The target is a 2'-5' RNA ligase from Alphaproteobacteria: MITVRPTDRLFFAVRPDAEAVEAICSARRKLCEKAGLSGPEVPPEHLHVTLWRVADYVVPPTSEDIDAIVRQAGTVEMPPFRLSFRCAKSVSRGALVLSAGRGCTDLERLSSRLRDALTSPDAERKHAFRPHMTLMRSETILPERRLKAIAWTVREIVLVHSLLGKATHRPVGRLPLRTRQLPLPGFDF

The starting design is an 84-residue minibinder: MYKFIEKLGDKLVYAILSNEESVLAIDYDPEEKALIIHAIDEFGEKEYIFKKGDNIEEIVEKIYLEFGGDEEMLNELRKVLKEV

Here is the predicted structure of the unmutated complex.
Amino acid sequence: MITVRPTDRLFFAVRPDAEAVEAICSARRKLCEKAGLSGPEVPPEHLHVTLWRVADYVVPPTSEDIDAIVRQAGTVEMPPFRLSFRCAKSVSRGALVLSAGRGCTDLERLSSRLRDALTSPDAERKHAFRPHMTLMRSETILPERRLKAIAWTVREIVLVHSLLGKATHRPVGRLPLRTRQLPLPGFDF
Amino acid sequence: MYKFIEKLGDKLVYAILSNEESVLAIDYDPEEKALIIHAIDEFGEKEYIFKKGDNIEEIVEKIYLEFGGDEEMLNELRKVLKEV
Repeated sequence: MITVRPTDRLFFAVRPDAEAVEAICSARRKLCEKAGLSGPEVPPEHLHVTLWRVADYVVPPTSEDIDAIVRQAGTVEMPPFRLSFRCAKSVSRGALVLSAGRGCTDLERLSSRLRDALTSPDAERKHAFRPHMTLMRSETILPERRLKAIAWTVREIVLVHSLLGKATHRPVGRLPLRTRQLPLPGFDF
Repeated sequence: MYKFIEKLGDKLVYAILSNEESVLAIDYDPEEKALIIHAIDEFGEKEYIFKKGDNIEEIVEKIYLEFGGDEEMLNELRKVLKEV
């Protein structure tokens, strides 16, 4: 029997800016020190909030697959918005995450618009979008606690090509957030 | 959550259960008469073996604690394991 498992993932994410990355890493360091957490950490360059998982692949996606996905996602209209995280907690599998409490309406809207642009209107089940940022894995369970707010302005989304199980993220598309498509040159309305 | 289940007749051939954080790839090994569960996430992968007669809730709990999975994903895993 030939067994086939996925090796590659494409997903859209927002990434923290440099100042937010520094704040996240500082907060993680303090949490680890105070609560005695240890385990593999997400590298600063991999810190992200997943918006939408496009697909898992059993062979690598082609450049044509990626280009088509980027073109479809490019139809999404969304102005830049402020994103803030104020809570940290362990989730059920021992991952320490930053979780967004209230005030994630713009991120939820962006994720929903991206889903609608990338799937058929009959896409089956409700998507429960619970934005979070994974910081590290740890067997020690940290109950929910509040932090000094970590915030940044979301100005773009990134299509990430992940090699599953190999801790490898490749940004393969960047899409700026904008409110409308500009007219073609020479056609004024 | 994504799922894919392939059967030959009434026997499971393989299944894929995935969410934003993890993948469970489940193969039936006819020589070992066991399901092989590959749990994959950002930090790596691990293999679990489930044979007929094994405690379903015990292996689901172990996977839940080590790799997670949402309630829907774990319920689908239970259904797959009952087919052994």

The site comprises the target's N-terminal stretch from M1 to P6, the strand residues R9, T50, R53, D56, H132, T134 and R137, and the loop residues P40, E41, V42, V58, S92, R93, L164, G165 and A167. All structures and binding outcomes here come from computation, and none has been measured experimentally. The starting design cannot be placed on the target with confidence. Each step modifies the best design so far and is compared with it.

## Step 1: D27N

D27N, in the binder's third strand, raises computed binding greatly. The complex now has a well-defined arrangement, with N27 lying against the target's T3 and V4 and hydrogen bonding to the V4 backbone. A neutral amide can donate as well as accept hydrogen bonds and is easier to bury than a carboxylate, which may suit this uncharged stretch. The substitution is carried forward.

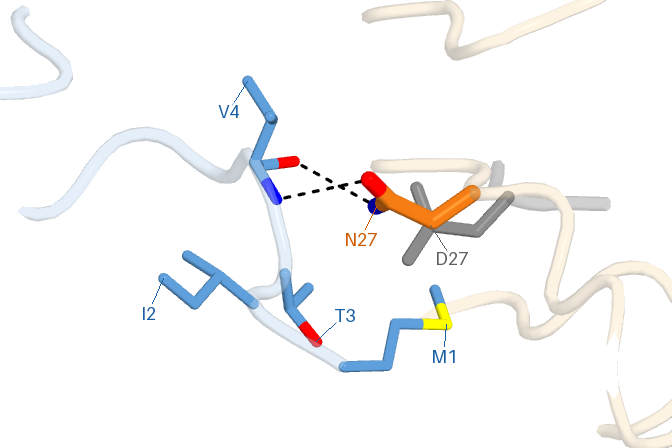
D27N beside target residues M1 to V4, with the old side chain gray, the new one orange and the target's residues blue. These views use one predicted model apiece and draw its polar contacts as dashes; the discussion ignores those that don't recur across predictions.

## Step 2: E20D and E45Q

With E20D in a loop and E45Q in the fifth strand, computed binding is about the same. D20 retains the backbone hydrogen bond to the target's R9 and trades contact with T50 for a salt bridge to R53. Q45 hydrogen bonds to the target's R5 where E45 formed a salt bridge. The changes may offset each other, or both may be minor. Neither is kept.

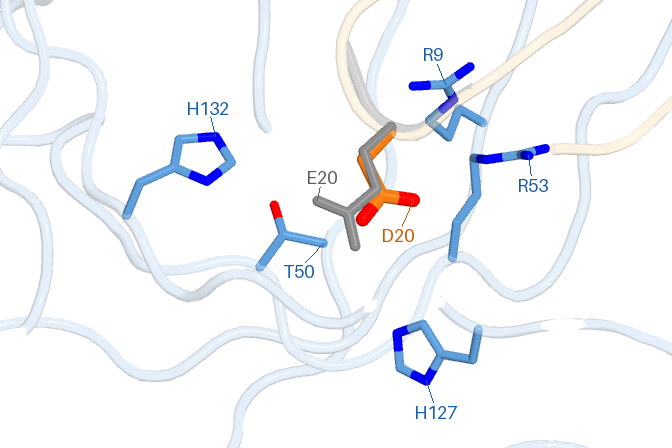
E20D with target residues R9, T50, R53, H127 and H132.

## Step 3: Y2H and V23W

Y2H and V23W, in the first and third strands, are predicted to destabilize the complex severely. Position 2 is marginal to the interface with either side chain. V23 rests on the target's P6, whereas W23 also reaches R9, L164 and D56, hydrogen bonding to the last. Although binder I40 and F43 gain contacts, S18 loses its hydrogen bond to target D56 and its backbone bond to R53, and E20 leaves T50. The large indole plausibly displaces better interactions than it supplies, though its effect is not isolated. The pair is discarded.

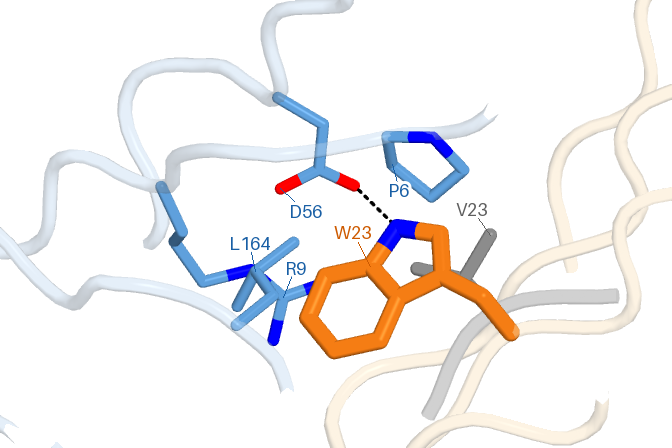
V23W with target residues P6, R9, D56 and L164.

## Step 4: S18M and G69R

The variant carrying S18M in the second strand and G69R in a loop is far inferior by the score, and its placement becomes uncertain. S18 hydrogen bonds to the target's R53 and D56, which a methionine side chain is poorly equipped to do. G69 only grazes target S92, but arginine there adds bulk and restricts the backbone. Either could be responsible, and both are dropped.

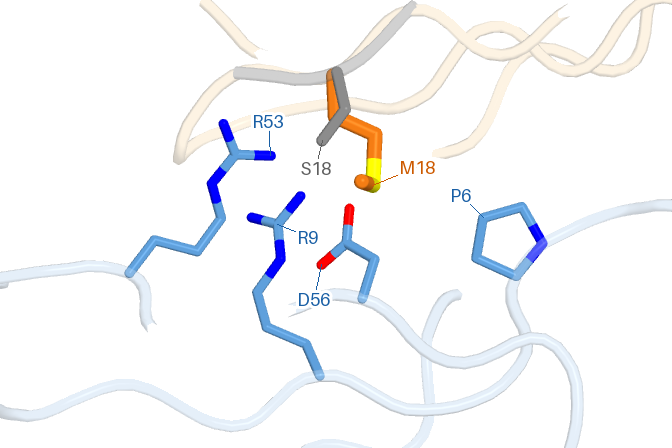
S18M overlaid on the earlier design's pose, with target residues P6, R9, R53 and D56.

## Step 5: E45Y

Computed binding falls sharply with E45Y alone. The salt bridge from the fifth strand to the target's R5 gives way to a glancing contact, and new interactions by binder I36, D41 and E42 do not compensate. Since glutamine was tolerated in step 2, the position seems to need a flexible polar partner for R5 more than a charge as such. E45 stays.

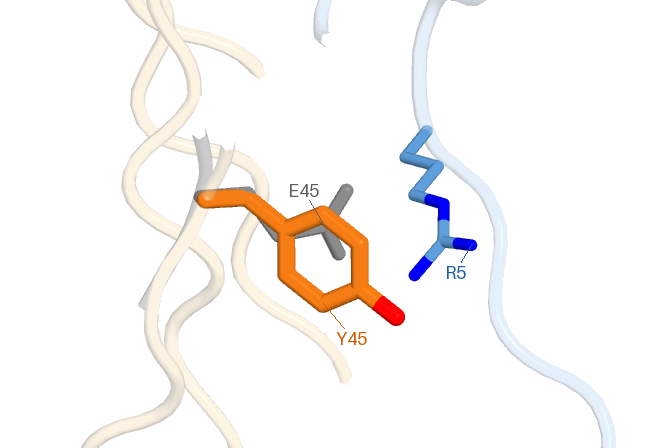
E45Y with target residue R5.

## Step 6: S18W and A25D

Combining S18W with A25D, in the second and third strands, lowers computed binding greatly and leaves no reliable arrangement. Tryptophan replaces the small hydroxyl that bonded to the target's R53 and D56. A25 fits against target R5, and although aspartate might seem a natural partner for arginine, it may lack room there. The two effects cannot be separated, and neither substitution is retained.

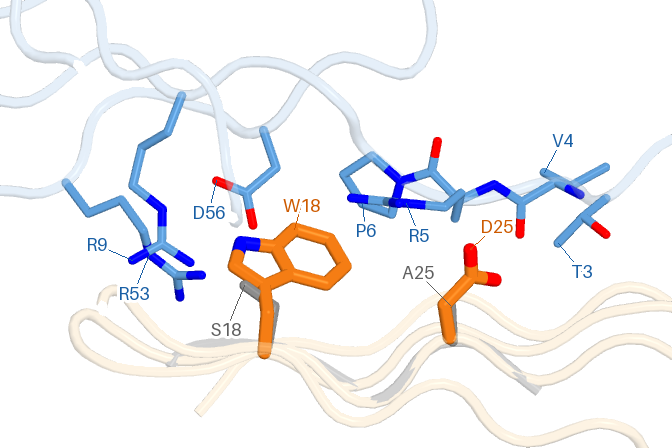
S18W and A25D overlaid on the earlier design's pose, with target residues T3 to P6, R9, R53 and D56.

## Step 7: E20Q and N27D

E20Q together with N27D is predicted to destabilize the complex heavily. The loop residue E20 had touched the target's T50 and bonded through its backbone to R9, while N27 had engaged T3 and V4. With aspartate back at position 27, the binder again has no dependable placement. Reversing step 1 is probably explanation enough, so little is learned about Q20. The variant is set aside.

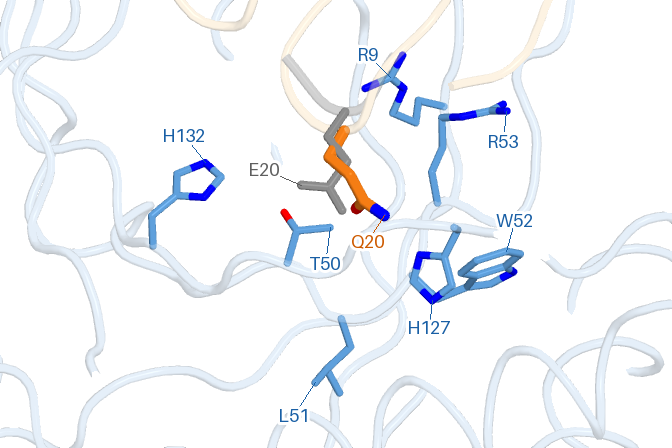
E20Q with target residues R9, T50 to R53, H127 and H132.

## Step 8: E21Q and V23H

By the score, E21Q in a loop plus V23H in the third strand is much inferior, and the docking is no longer well defined. E21 had hydrogen bonded to the target's H132, something glutamine could in principle also do. Histidine puts a larger, polar ring where valine met target P6, making it the likelier cause, though this is unproven. Both are rejected.

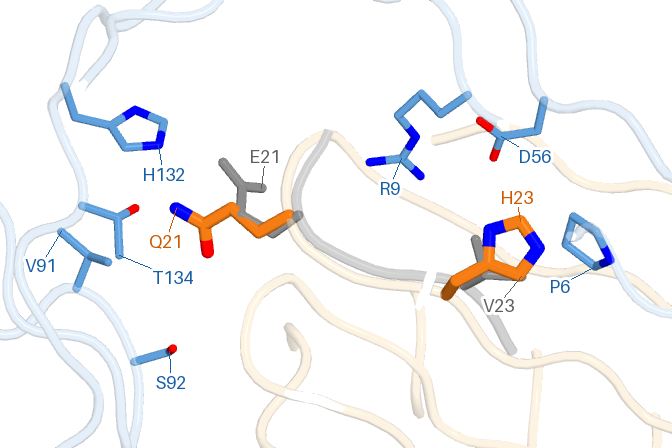
V23H and E21Q with target residues P6, R9, D56, V91, S92, H132 and T134.

## Step 9: A25Y and E45G

A25Y and E45G send computed binding far down, with no trustworthy model of the complex. Both original strand residues contact the target's R5. Tyrosine may crowd the space that alanine occupied, while glycine removes the salt bridging side chain and tends to weaken a strand. The design keeps A25 and E45.

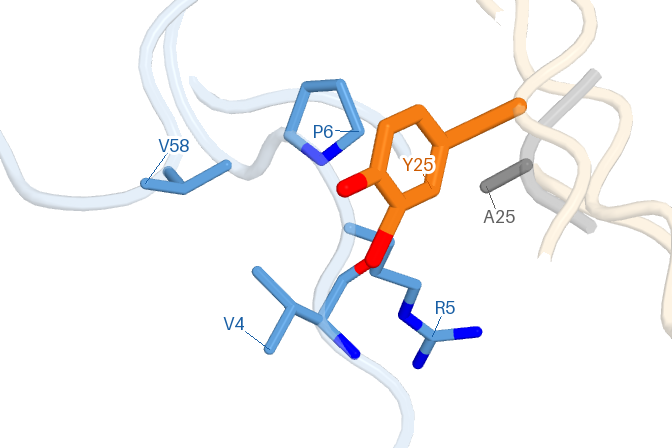
A25Y with target residues V4, R5, P6 and V58.

## Step 10: D29K

D29K, in the third strand, leaves computed binding essentially unchanged. D29 lies against the target's M1, whereas K29 hydrogen bonds to T3. Tolerance of a charge reversal suggests an exposed position where either contact will serve. The substitution is not adopted.

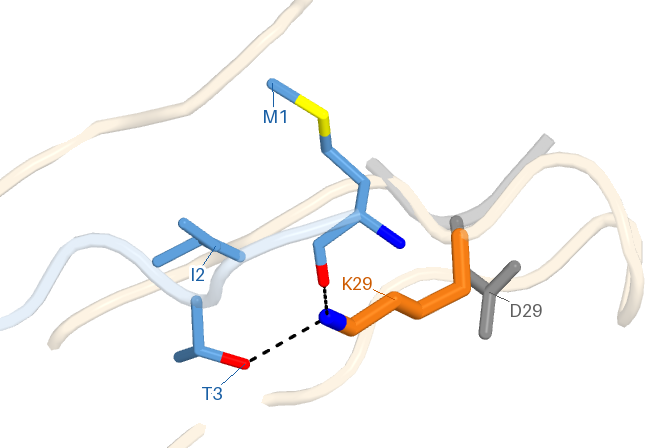
D29K with target residues M1, I2 and T3.

## Step 11: Y28Q and I40L

A large drop in computed binding follows Y28Q and I40L, in the third and fourth strands, and the binder's position becomes uncertain. Y28 scarcely reaches the target's M1, but I40 sits against R5 and L164. Leucine branches differently and favors strands less than isoleucine, so it may spoil that fit; alternatively, Y28 may support the binder's own fold. Neither change is kept.

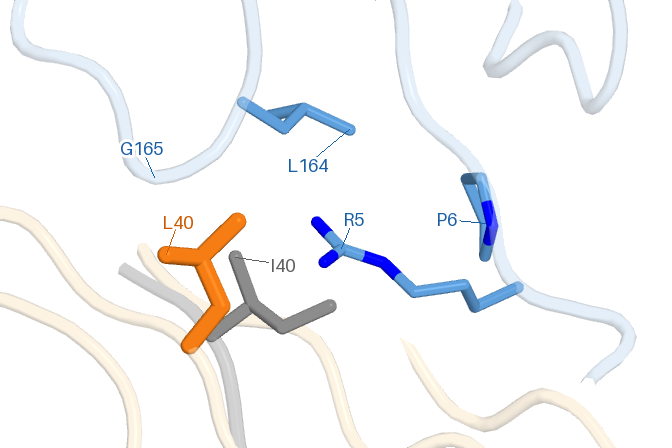
I40L overlaid on the earlier design's pose, with target residues R5, P6, L164 and G165.

## Step 12: M1L and V23E

M1L at the binder's N-terminus and V23E in the third strand are predicted to destabilize the complex strongly, leaving its geometry unresolved. Binder M1 only brushes the target's R53. V23E looks more disruptive, as it replaces a nonpolar contact with target P6 by a charge that would be costly to bury. The pair is discarded.

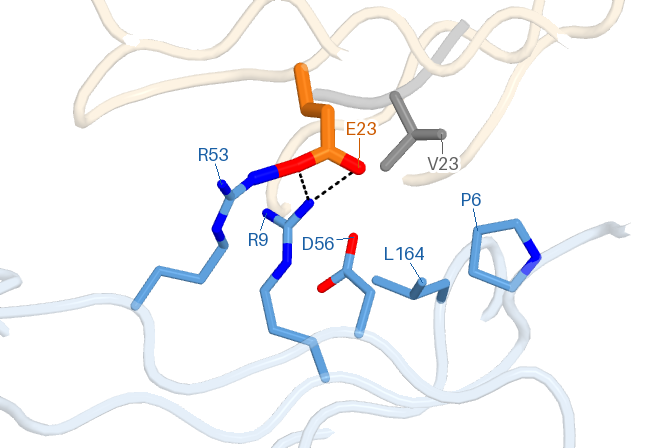
V23E with target residues P6, R9, R53, D56 and L164.

## Step 13: L65E

The helix substitution L65E is level with the best design so far by the score. L65 lies along the target's R93 and bonds to it through the backbone, whereas E65 makes only slight contact and no salt bridge. Binder I36 meanwhile gains contact with target M1. The L65 interaction appears dispensable, but with no improvement leucine stays.

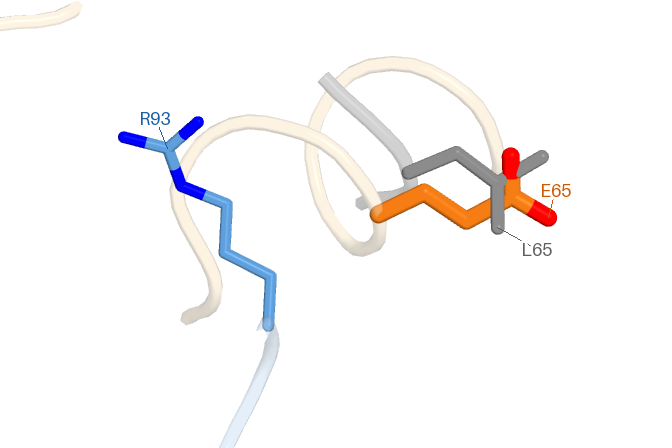
L65E with target residue R93.

## Step 14: E21K

Computed binding holds roughly steady with E21K. In place of the loop glutamate's hydrogen bond to the target's H132, lysine bonds to H132 and T134 and lies against the histidine. Binder I36 again picks up target M1. Either charge seems acceptable at position 21, and the added contacts bring no clear benefit. E21 is retained.

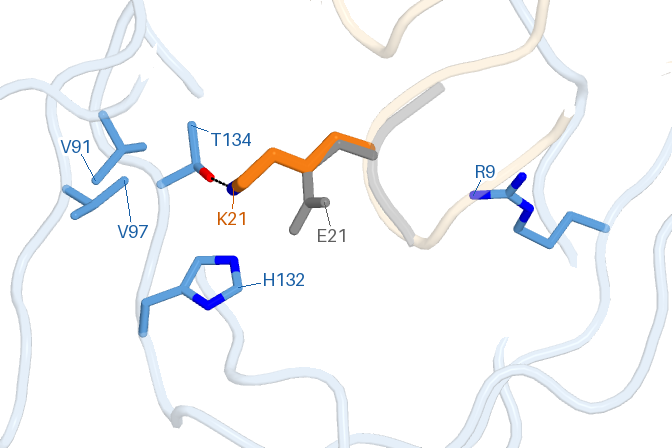
E21K with target residues R9, V91, V97, H132 and T134.

## Step 15: E21Y and V23R

E21Y with V23R is far inferior by the score and yields no convincing placement. The residues replaced had contacted the target's H132 and P6, respectively. Arginine is long and charged where valine was compact, and it could be repelled by nearby target R9. This fits the other results at position 23, although tyrosine may contribute too. Both are dropped.

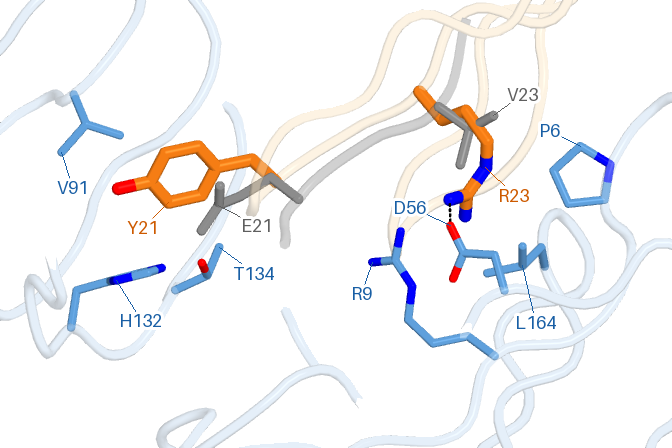
V23R and E21Y with target residues P6, R9, D56, V91, H132, T134 and L164.

## Step 16: V13T and E42Q

Computed binding goes up with V13T in the second strand and E42Q in a loop. Position 13 has no consistent target contact before or after, and Q42, like E42, only skims the target's V42, T134 and A167. The contacts do not explain the gain, and neither substitution can be credited alone. Both are carried forward.

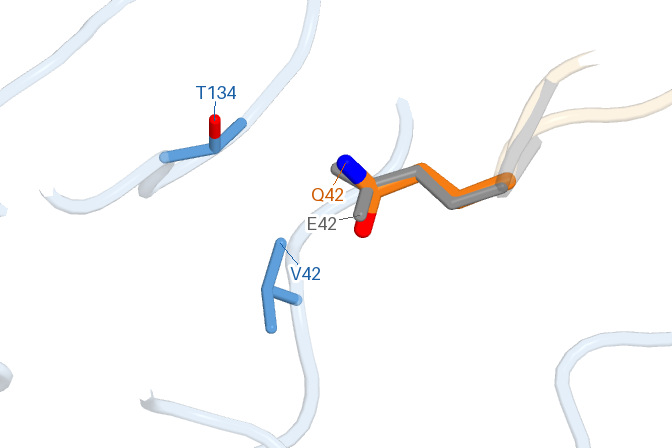
E42Q with target residues V42 and T134.

## Step 17: I16M

I16M, in the second strand, is predicted to destabilize the complex substantially. Methionine still touches the target's P6, as isoleucine did, but the binder shifts. S18 loses its backbone hydrogen bond to target R53, and F43 loses contact with target V42. The shorter, branched isoleucine apparently sets the spacing in a way that hydrophobicity alone cannot. I16 stays.

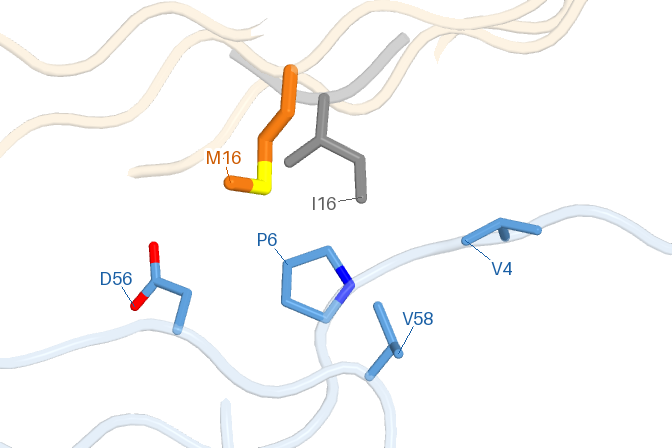
I16M with target residues V4, P6, D56 and V58.

## Step 18: D41N and F67V

D41N in the fourth strand and F67V in the helix are together predicted to stabilize the complex. Both loosen contact with the target's R137: the D41 salt bridge and the backbone hydrogen bond from F67 give way to light touches, and N41 also grazes G165. Elsewhere, binder F43 gains contact with target E41, and Y64 hydrogen bonds to the backbone of target R93. A small resettling may account for the gain, but the substitutions are not tested separately. Both are kept.

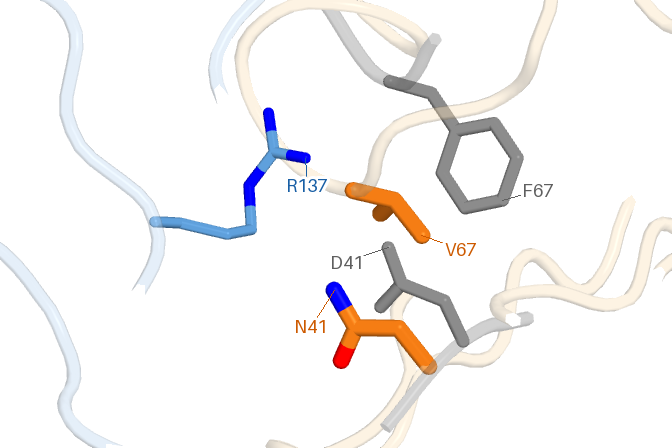
D41N and F67V with target residue R137.

## The final design and the target's preferences

The best design overall carries V13T, D27N, D41N, E42Q and F67V: MYKFIEKLGDKLTYAILSNEESVLAINYDPEEKALIIHAINQFGEKEYIFKKGDNIEEIVEKIYLEVGGDEEMLNELRKVLKEV

Its computed binding is far above that of the starting design, and its interface is predicted with confidence.

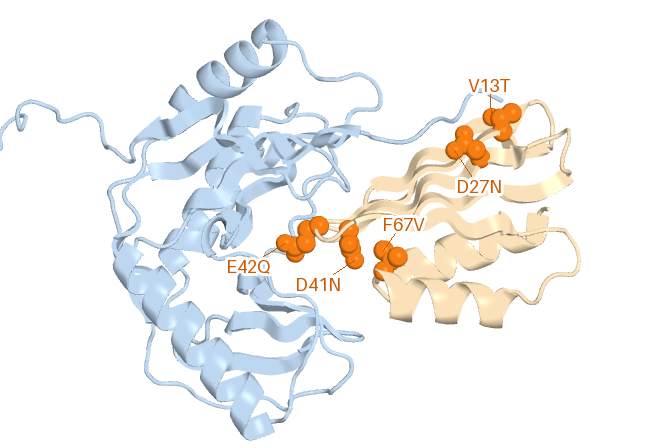
The final complex, with the target pale blue, the binder pale orange and side chains that differ from the start as orange spheres.

The predictions favor a binder whose strands fit closely along the target's N-terminal stretch. The clearest preference is for asparagine over aspartate at binder position 27, bonding to the target's V4 backbone. Around target P6, they favor the compact, branched hydrophobes I16 and V23. Target R5 appears best served by a small residue at 25 and by glutamate, or possibly glutamine, at 45. The small hydroxyl of S18 suits target R53 and D56. Support for V23, A25 and S18 comes only from paired substitutions, as does that for I40 against target L164.

Further contacts complete the modelled interface. Binder Y14 meets target V4, the backbones of N19 and E20 bond to R9, F43 covers P40 to V42 and R137, and Y64 engages R93 and R137. Binder positions 21, 29 and 65 tolerate the charge changes tried.

The predictions argue against bulky or charged replacements at 23 and 25, large side chains at 18, methionine at 16 and tyrosine at 45. They also give no reason to add acids simply because the site is rich in arginine: every improving step replaces an acid with its amide, although only D27N isolates that effect. Preserving the close fit at target V4, R5 and P6 appears to matter more than adding contacts.